# Fitting a nanobody to a Vibrio mobile element protein

The surface this nanobody covers is built mainly from two helices and their adjoining loops, where hydrophobic side chains lie among charged ones. It belongs to a mobile element protein from Vibrio, and the sequence here may be just one domain of it.

Target sequence: MSDKELEVRPYDPLYKQNLKRKNLKLVTEAGYIPTCLAEFHYRIRKENHIIDFYPSTETWIIVSNDHTKPRFGMLSMIRFLDKI

Starting nanobody: EVQLVESGGGLVQPGGSLTLSCAASGFTISDDIMAWYRQAPGKKRELVAGIFVSGGTFYMDSVKGRFTISRDNAKNSVYLQMNSLRAEDTAVYYCATISGGDGYGDPDYGEKSLWGQGTLVTVSS

Predicted starting complex, target first:
Amino acid sequence: MSDKELEVRPYDPLYKQNLKRKNLKLVTEAGYIPTCLAEFHYRIRKENHIIDFYPSTETWIIVSNDHTKPRFGMLSMIRFLDKI
Amino acid sequence: EVQLVESGGGLVQPGGSLTLSCAASGFTISDDIMAWYRQAPGKKRELVAGIFVSGGTFYMDSVKGRFTISRDNAKNSVYLQMNSLRAEDTAVYYCATISGGDGYGDPDYGEKSLWGQGTLVTVSS
Repeated sequence: MSDKELEVRPYDPLYKQNLKRKNLKLVTEAGYIPTCLAEFHYRIRKENHIIDFYPSTETWIIVSNDHTKPRFGMLSMIRFLDKI
Repeated sequence: EVQLVESGGGLVQPGGSLTLSCAASGFTISDDIMAWYRQAPGKKRELVAGIFVSGGTFYMDSVKGRFTISRDNAKNSVYLQMNSLRAEDTAVYYCATISGGDGYGDPDYGEKSLWGQGTLVTVSS
């Protein structure tokens, strides 16, 4: 880890849980109700798409068509969901 | 022509209120996530508040309880009601769509994010 100050911040065992909670609330405010697949792994189904996302890292994948490249940003995921 | 035009900025005393307006033309705001950003001199542009297509809202922590975003789809406009203003709220405020590629919704990269010209809010004694 040779990043800016973000990579050297003190260990915070609640950071992943807090970011998860914040991002799950964001998704709910956007009008979507995810299914919990695992502690940090969630799924939304809409139309013929299946979207998996990881609220603690803000990553998401379109499972129904392409699994090889993760996408980033909860707002970008929500915008994608809004347009399908 | 696709356009966002902000208005309503001005000089206000601490503790005062302002209402910012954003009129959209050339597209329908009800189909997009709409947001207000702000940028103070020498600082990065930061997300202040947003409103989802669903009508749900979100706010940065420092403005929660003081600012209210709303949307009037009939007028194709977005508003930001700012109450209990503080000196730290001084900035140029921008109305924007949340846009980007398939996961790159960061407007800093010159994606098709639509920004207005901004309206200046100054909170000063």

All structures and binding effects described here are computed, not measured. Numbering runs sequentially along each chain and follows no antibody scheme. Each mutant makes one swap in the current lead, the best nanobody so far, and is compared with it. CDR1, CDR2 and CDR3 are the nanobody's binding loops.

## CDR1 and CDR2 against the helices

Q: What does V53->Y do in CDR2?

A: It is predicted to be very damaging. The binder's V53 rests against target D82, and with tyrosine the complex has no reliable modelled arrangement. A large ring probably does not fit where the compact valine sits.

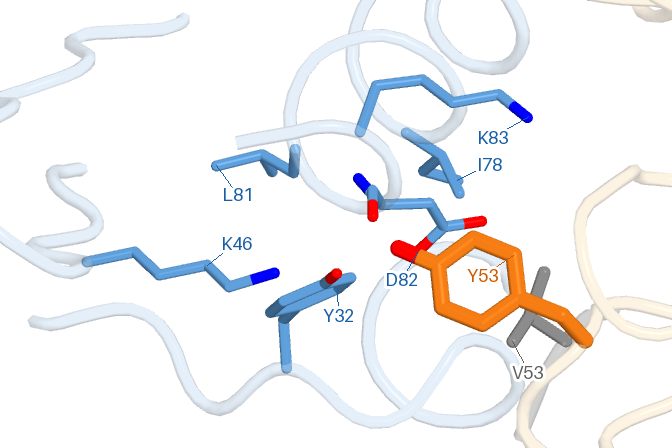
V53->Y overlaid on the earlier pose, with the old side chain gray, the new one orange and target residues, including I78, L81 and D82, blue. The close-ups each come from a single predicted structure, whose polar contacts are dashed; only those that persist from model to model count as bonds in the text.

Q: How does D32->E in CDR1 fare?

A: This swap is expected to help, and the mutant becomes the current lead. Aspartate forms a salt bridge with target K83, while glutamate pairs with both K83 and R79. The charge is unchanged, so the extra methylene likely supplies the reach to serve both basic side chains.

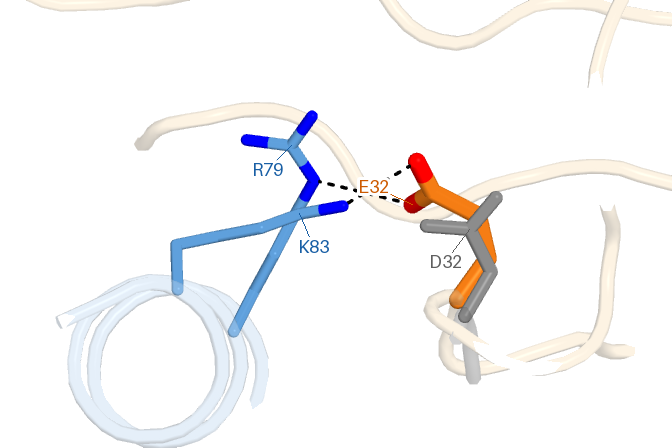
D32->E with target R79 and K83.

Q: What follows from F52->I in CDR2?

A: It is expected to hurt badly. The phenylalanine spans both target helices, lying against L26, E29, A30, L75 and I78. With isoleucine, the nanobody cannot be placed with confidence, suggesting that hydrophobicity alone cannot replace a broad, flat ring.

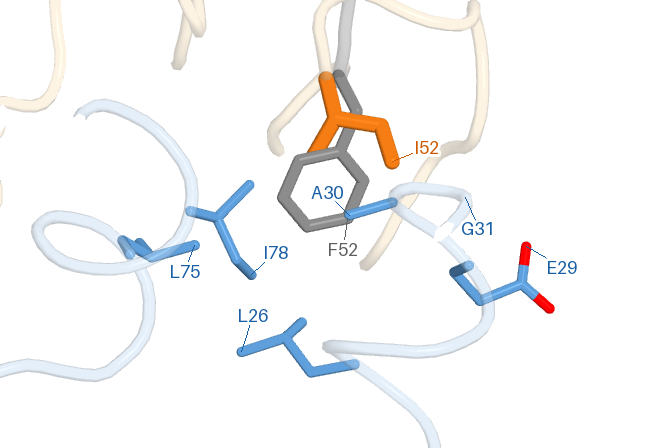
F52->I overlaid on the earlier pose, among target L26, E29, A30, L75 and I78.

## Around the target's F72 loop and the following helix

Q: What is the effect of D102->S in CDR3?

A: It is predicted to be advantageous and is carried forward. Although the aspartate pairs with target R71 in the starting design, in the current lead it only grazes P70, R71 and F72. The serine's backbone hydrogen-bonds to the backbone of target F72. A small, neutral side chain may let the main chains approach more easily.

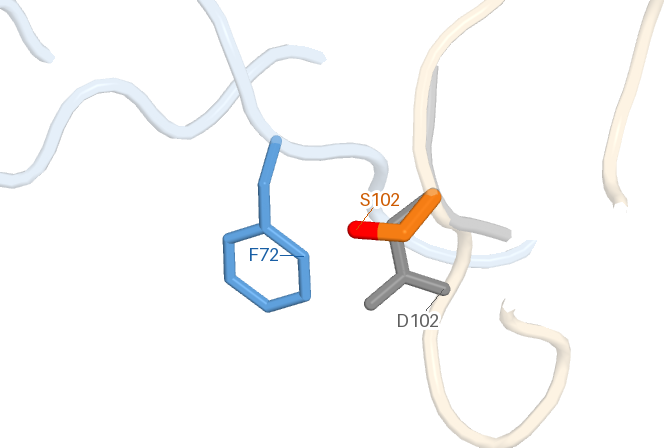
D102->S beside target F72.

Q: Back in CDR2, how does V53->Q compare?

A: Glutamine is predicted to be highly damaging. Valine's contact with target D82 gives way to a complex with no dependable pose. Since a flexible amide fails as the tyrosine ring does, this position seems to need a short side chain.

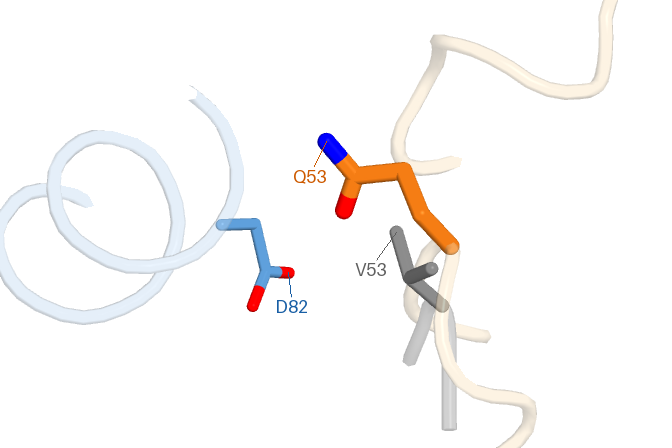
V53->Q next to target D82.

Q: What happens with E111->G in CDR3?

A: The swap is expected to hurt considerably. In the current lead, the glutamate forms a salt bridge with target R79, whereas glycine makes no lasting contact. Losing that charge pair is the likely cost, and glycine may also loosen the loop.

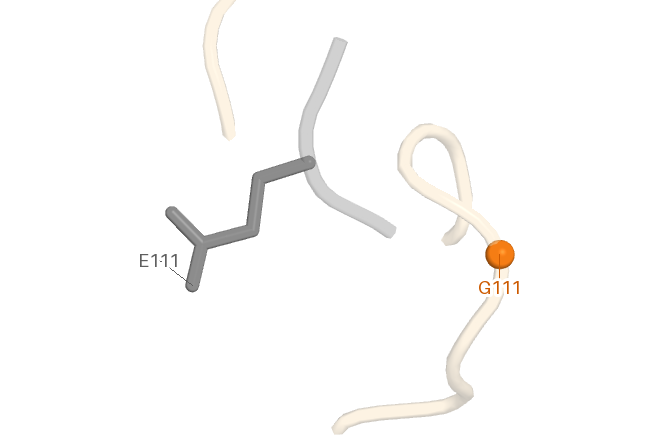
E111->G, with the old binder superimposed on the new pose.

## The rim of CDR2 and the start of CDR3

Q: How does the nanobody respond to G56->K in CDR2?

A: This mutant is predicted to be very damaging. Glycine brushes target E29, and lysine only skims E29, A30 and G31, but the nanobody shifts. Binder I33 gains contact with target L75, binder V53 a backbone hydrogen bond to target D82, and binder D61 a salt bridge with target K25. These apparently cannot offset the losses: binder F52 leaves target L75, and binder S54 loses its hydrogen bonds to the target backbone at E29 and A30.

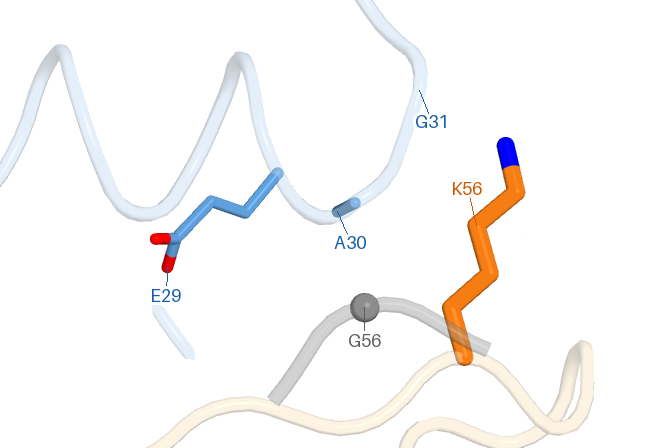
G56->K near target E29, A30 and G31.

Q: What does G100->W do in CDR3?

A: It is expected to hurt a great deal. Glycine lightly touches target W60 and S76, while tryptophan presses against S76 and R79. The pose moves, breaking the backbone bond from binder S102 to target F72 and the salt bridge from binder E111 to target R79. The ring seems to gain its packing by displacing the loop.

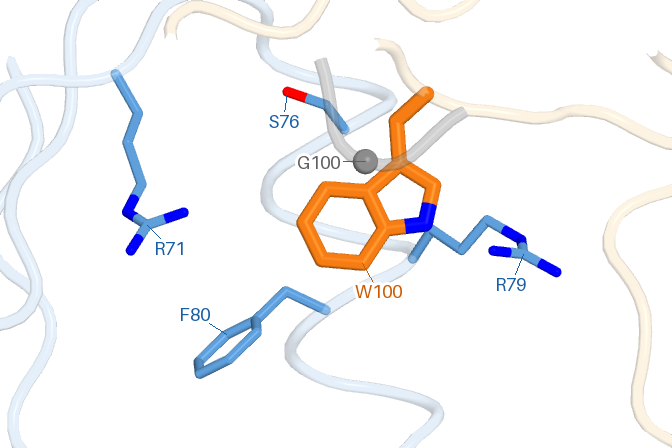
G100->W with target R71, S76, R79 and F80.

Q: And G100->H at the same position?

A: Histidine is predicted to be damaging, though less so than tryptophan. It finds no stable partner, the pose again moves, and binder S102 again loses its backbone bond to target F72. Glycine's value here may be the room it leaves.

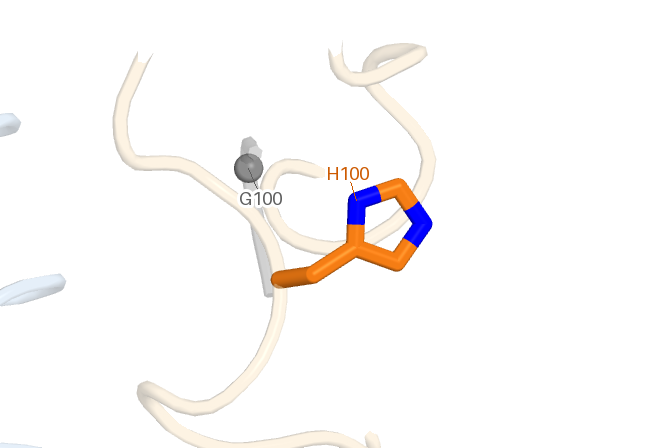
G100->H, with the old binder placed on the new pose.

## The patch around target L75

Q: What comes of I98->Q in CDR3?

A: This swap is expected to hurt severely. Isoleucine lies against target L75 and R79, and its backbone hydrogen-bonds to R79. Glutamine keeps that bond but loses the packing as the pose shifts, which suggests that the branched, nonpolar side chain matters in its own right.

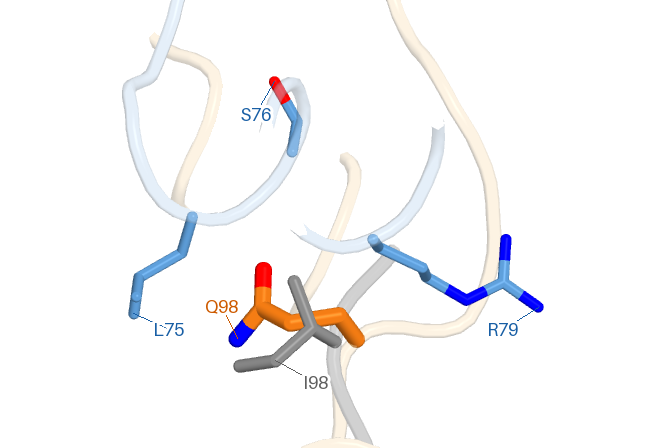
I98->Q with target L75, S76 and R79.

Q: How does F52->Q in CDR2 turn out?

A: It is predicted to be strongly damaging. The ring that covers target L26, E29, A30, L75 and I78 is gone, and no convincing pose emerges. Together with the isoleucine mutant, this points to phenylalanine as an anchor whose size and shape both count.

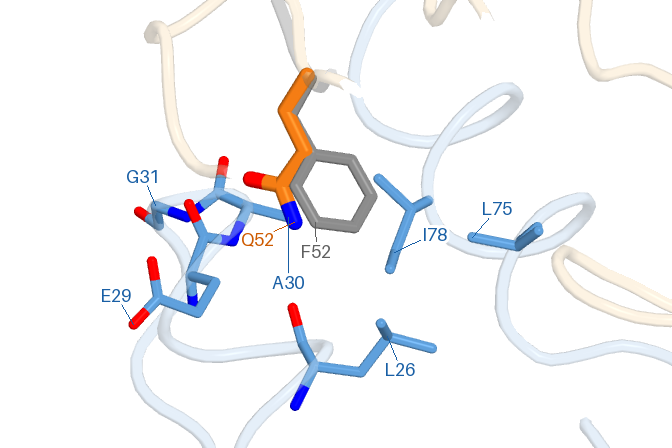
F52->Q overlaid on the earlier pose, among target L26, E29, A30, L75 and I78.

Q: What happens with G103->V in CDR3?

A: Valine is predicted to be advantageous, and this mutant becomes the current lead. Glycine only grazes target P70, R71 and F72, whereas valine, in a shifted pose, settles onto L26 and L75, a natural match for a hydrophobic side chain.

Binder G101 gains backbone-to-backbone hydrogen bonds with target M74 and L75, and the backbone of binder T57 bonds to target E29. The links from binder S102 to target F72 and from binder E111 to target R79 are lost, so the new arrangement appears to more than repay them.

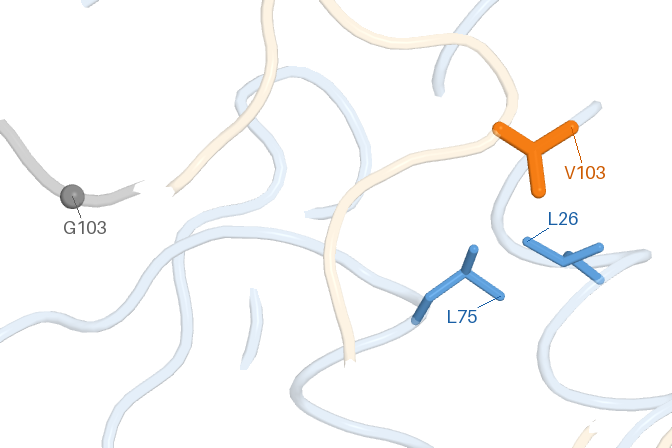
G103->V with target L26 and L75, the old binder superimposed on the new pose.

## The helix end at target E29 and A30

Q: What is the effect of S54->Q in CDR2?

A: It is predicted to be tolerated, with no clear gain, so serine stays. Serine sits against target A30 and hydrogen-bonds to the backbone of E29 and A30. Glutamine merely brushes target A30, G31 and Y32, and binder T57 loses its bond to target E29. The contacts do not explain why this costs so little.

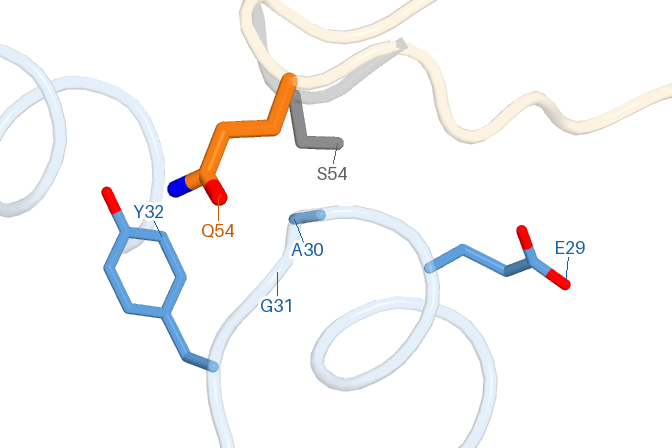
S54->Q near target E29, A30, G31 and Y32.

Q: How does G56->N fare in the same loop?

A: Asparagine is expected to hurt substantially. Where glycine hardly meets target E29, asparagine rests on it and bonds to its backbone. However, binder S54 loses its packing against target A30, and binder T57 its bond to target E29. As with lysine, a side chain here seems to unsettle its neighbors.

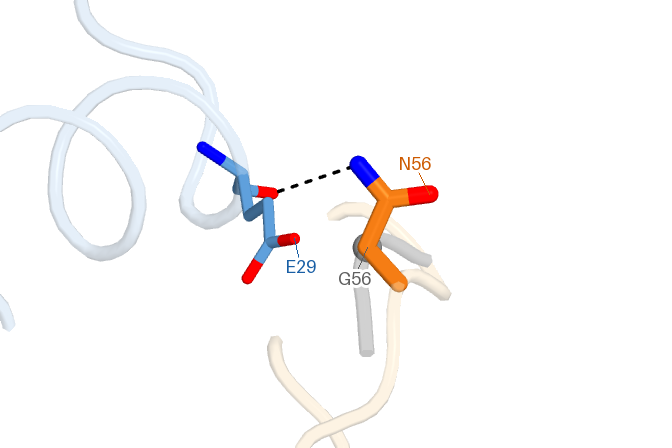
G56->N beside target E29.

## Along the CDR3 loop

Q: What does V103->K do?

A: It is predicted to be very damaging. Valine's contacts with target L26 and L75 disappear, and lysine lies against target F72 in a shifted pose. Binder E111 regains its salt bridge with target R79, but the backbone bonds from binder T57 to target E29 and from binder G101 to target M74 and L75 break. A charged side chain probably cannot hold the loop on the leucines.

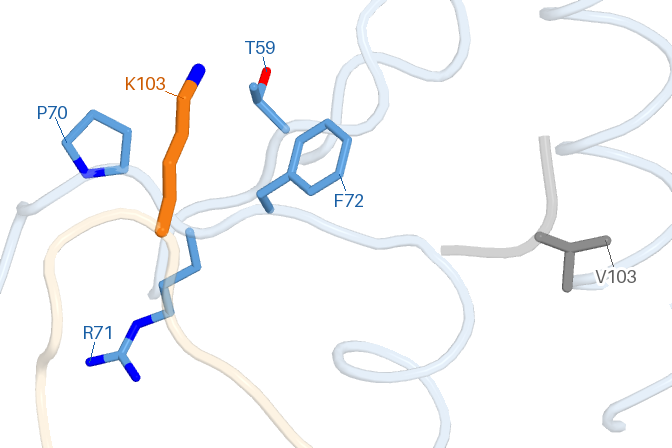
V103->K with target T59, P70, R71 and F72, the old binder overlaid on the new pose.

Q: What about P107->A, further along the loop?

A: Alanine is expected to be neutral, and the current lead keeps its proline. Neither residue makes a persistent contact with the target, and the loop does not appear to depend on proline's rigidity here.

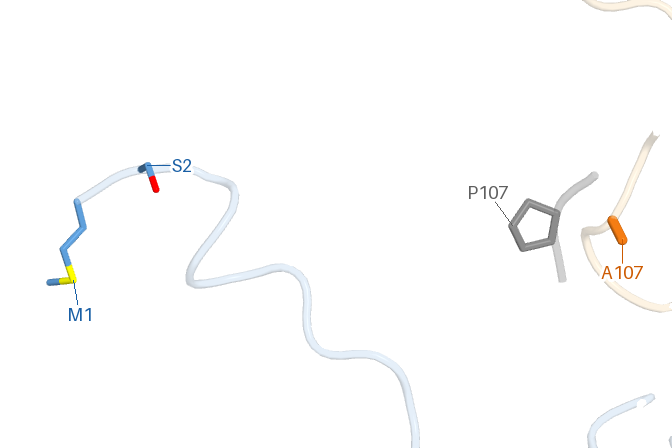
P107->A with target M1 and S2.

Q: How does G100->F fare in the current lead?

A: Phenylalanine is expected to hurt sharply. The glycine now lightly touches target L75, S76 and R79, while the ring leans on R79 and F80 and the pose shifts. Binder G101 loses its backbone bond to target M74, and binder S54 and T57 lose contacts with target A30 and E29, respectively. Every ring tried here moves the nanobody, suggesting that space is tight.

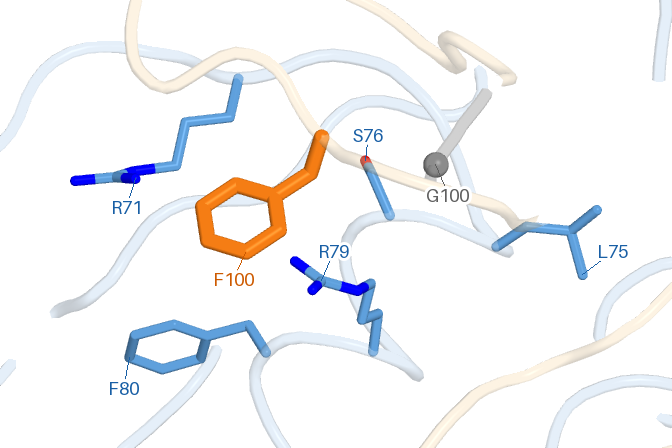
G100->F among target R71, L75, S76, R79 and F80.

## Beside target R79 and E58

Q: What follows from I33->W in CDR1?

A: The swap is predicted to be highly damaging. Isoleucine rests on target R79, while tryptophan covers L75, I78 and R79 and hydrogen-bonds to D82. Binder S99 also gains a backbone bond to target R79. Yet binder D31 and E32 both lose their links to target K83, and binder V53 leaves target D82. The displaced contacts may be worth more than the new ones.

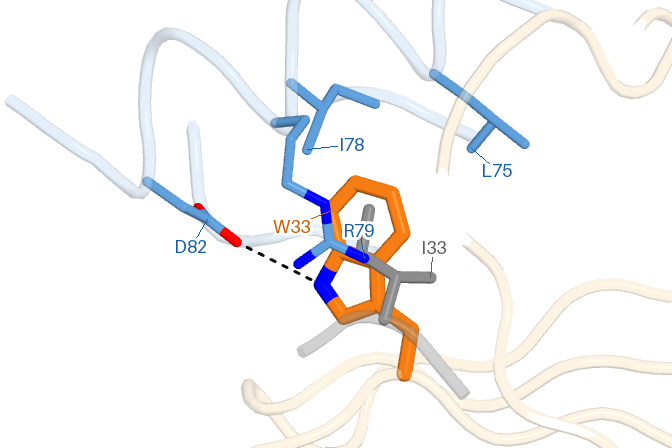
I33->W with target L75, I78, R79 and D82.

Q: What is the result of S102->K in CDR3?

A: Lysine is expected to hurt greatly. In the current lead, serine hydrogen-bonds to target E58. Lysine could in principle pair with that glutamate, but it finds no steady partner and the pose moves. Binder I98 gains packing against target R79, while binder G101 loses its backbone bonds to target M74 and L75, and binder T57 its bond to target E29. Serine's advantage over both aspartate and lysine suggests a site suited to a small, neutral residue.

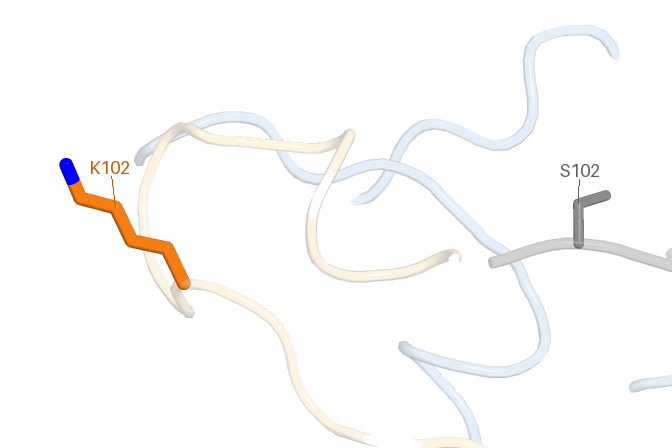
S102->K, with the old binder superimposed on the new pose.

## The whole interface

The best design overall carries D32->E, D102->S and G103->V. Together they are expected to help greatly relative to the starting nanobody, and the interface is predicted with confidence.

Final nanobody: EVQLVESGGGLVQPGGSLTLSCAASGFTISDEIMAWYRQAPGKKRELVAGIFVSGGTFYMDSVKGRFTISRDNAKNSVYLQMNSLRAEDTAVYYCATISGGSVYGDPDYGEKSLWGQGTLVTVSS

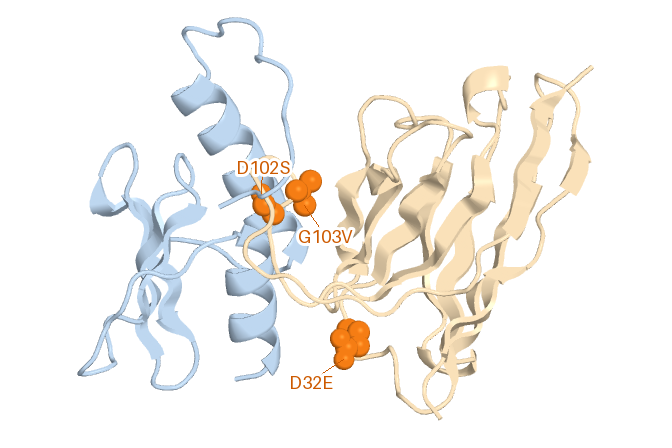
The final complex, with the target pale blue, the binder pale orange and the side chains that differ from the start as orange spheres.

The predictions favor a binder that covers the target's hydrophobic patch at L26, L75 and I78 with well-fitted nonpolar side chains: an aromatic ring at binder position 52 and branched aliphatic residues at 98 and 103. Nearby, binder V53 and I33 fare better than the larger replacements tried.

Around that core, they favor glutamate at binder position 32, long enough to reach target R79 and K83, and a small, neutral hydrogen-bonding residue at binder position 102, facing target E58. CDR3 lies close enough for binder G101 to bond with the target backbone from M74 to S76. Binder E111 matters in an earlier pose, though its salt bridge is absent from the final one. Binder positions 54 and 107 each accept the one alternative tried.

The swaps to avoid, according to these predictions, are polar or charged residues in the hydrophobic core, rings at binder G100, and added side chains at binder G56. On this surface, a larger residue that gains contacts of its own often does so at the expense of those its neighbors already make.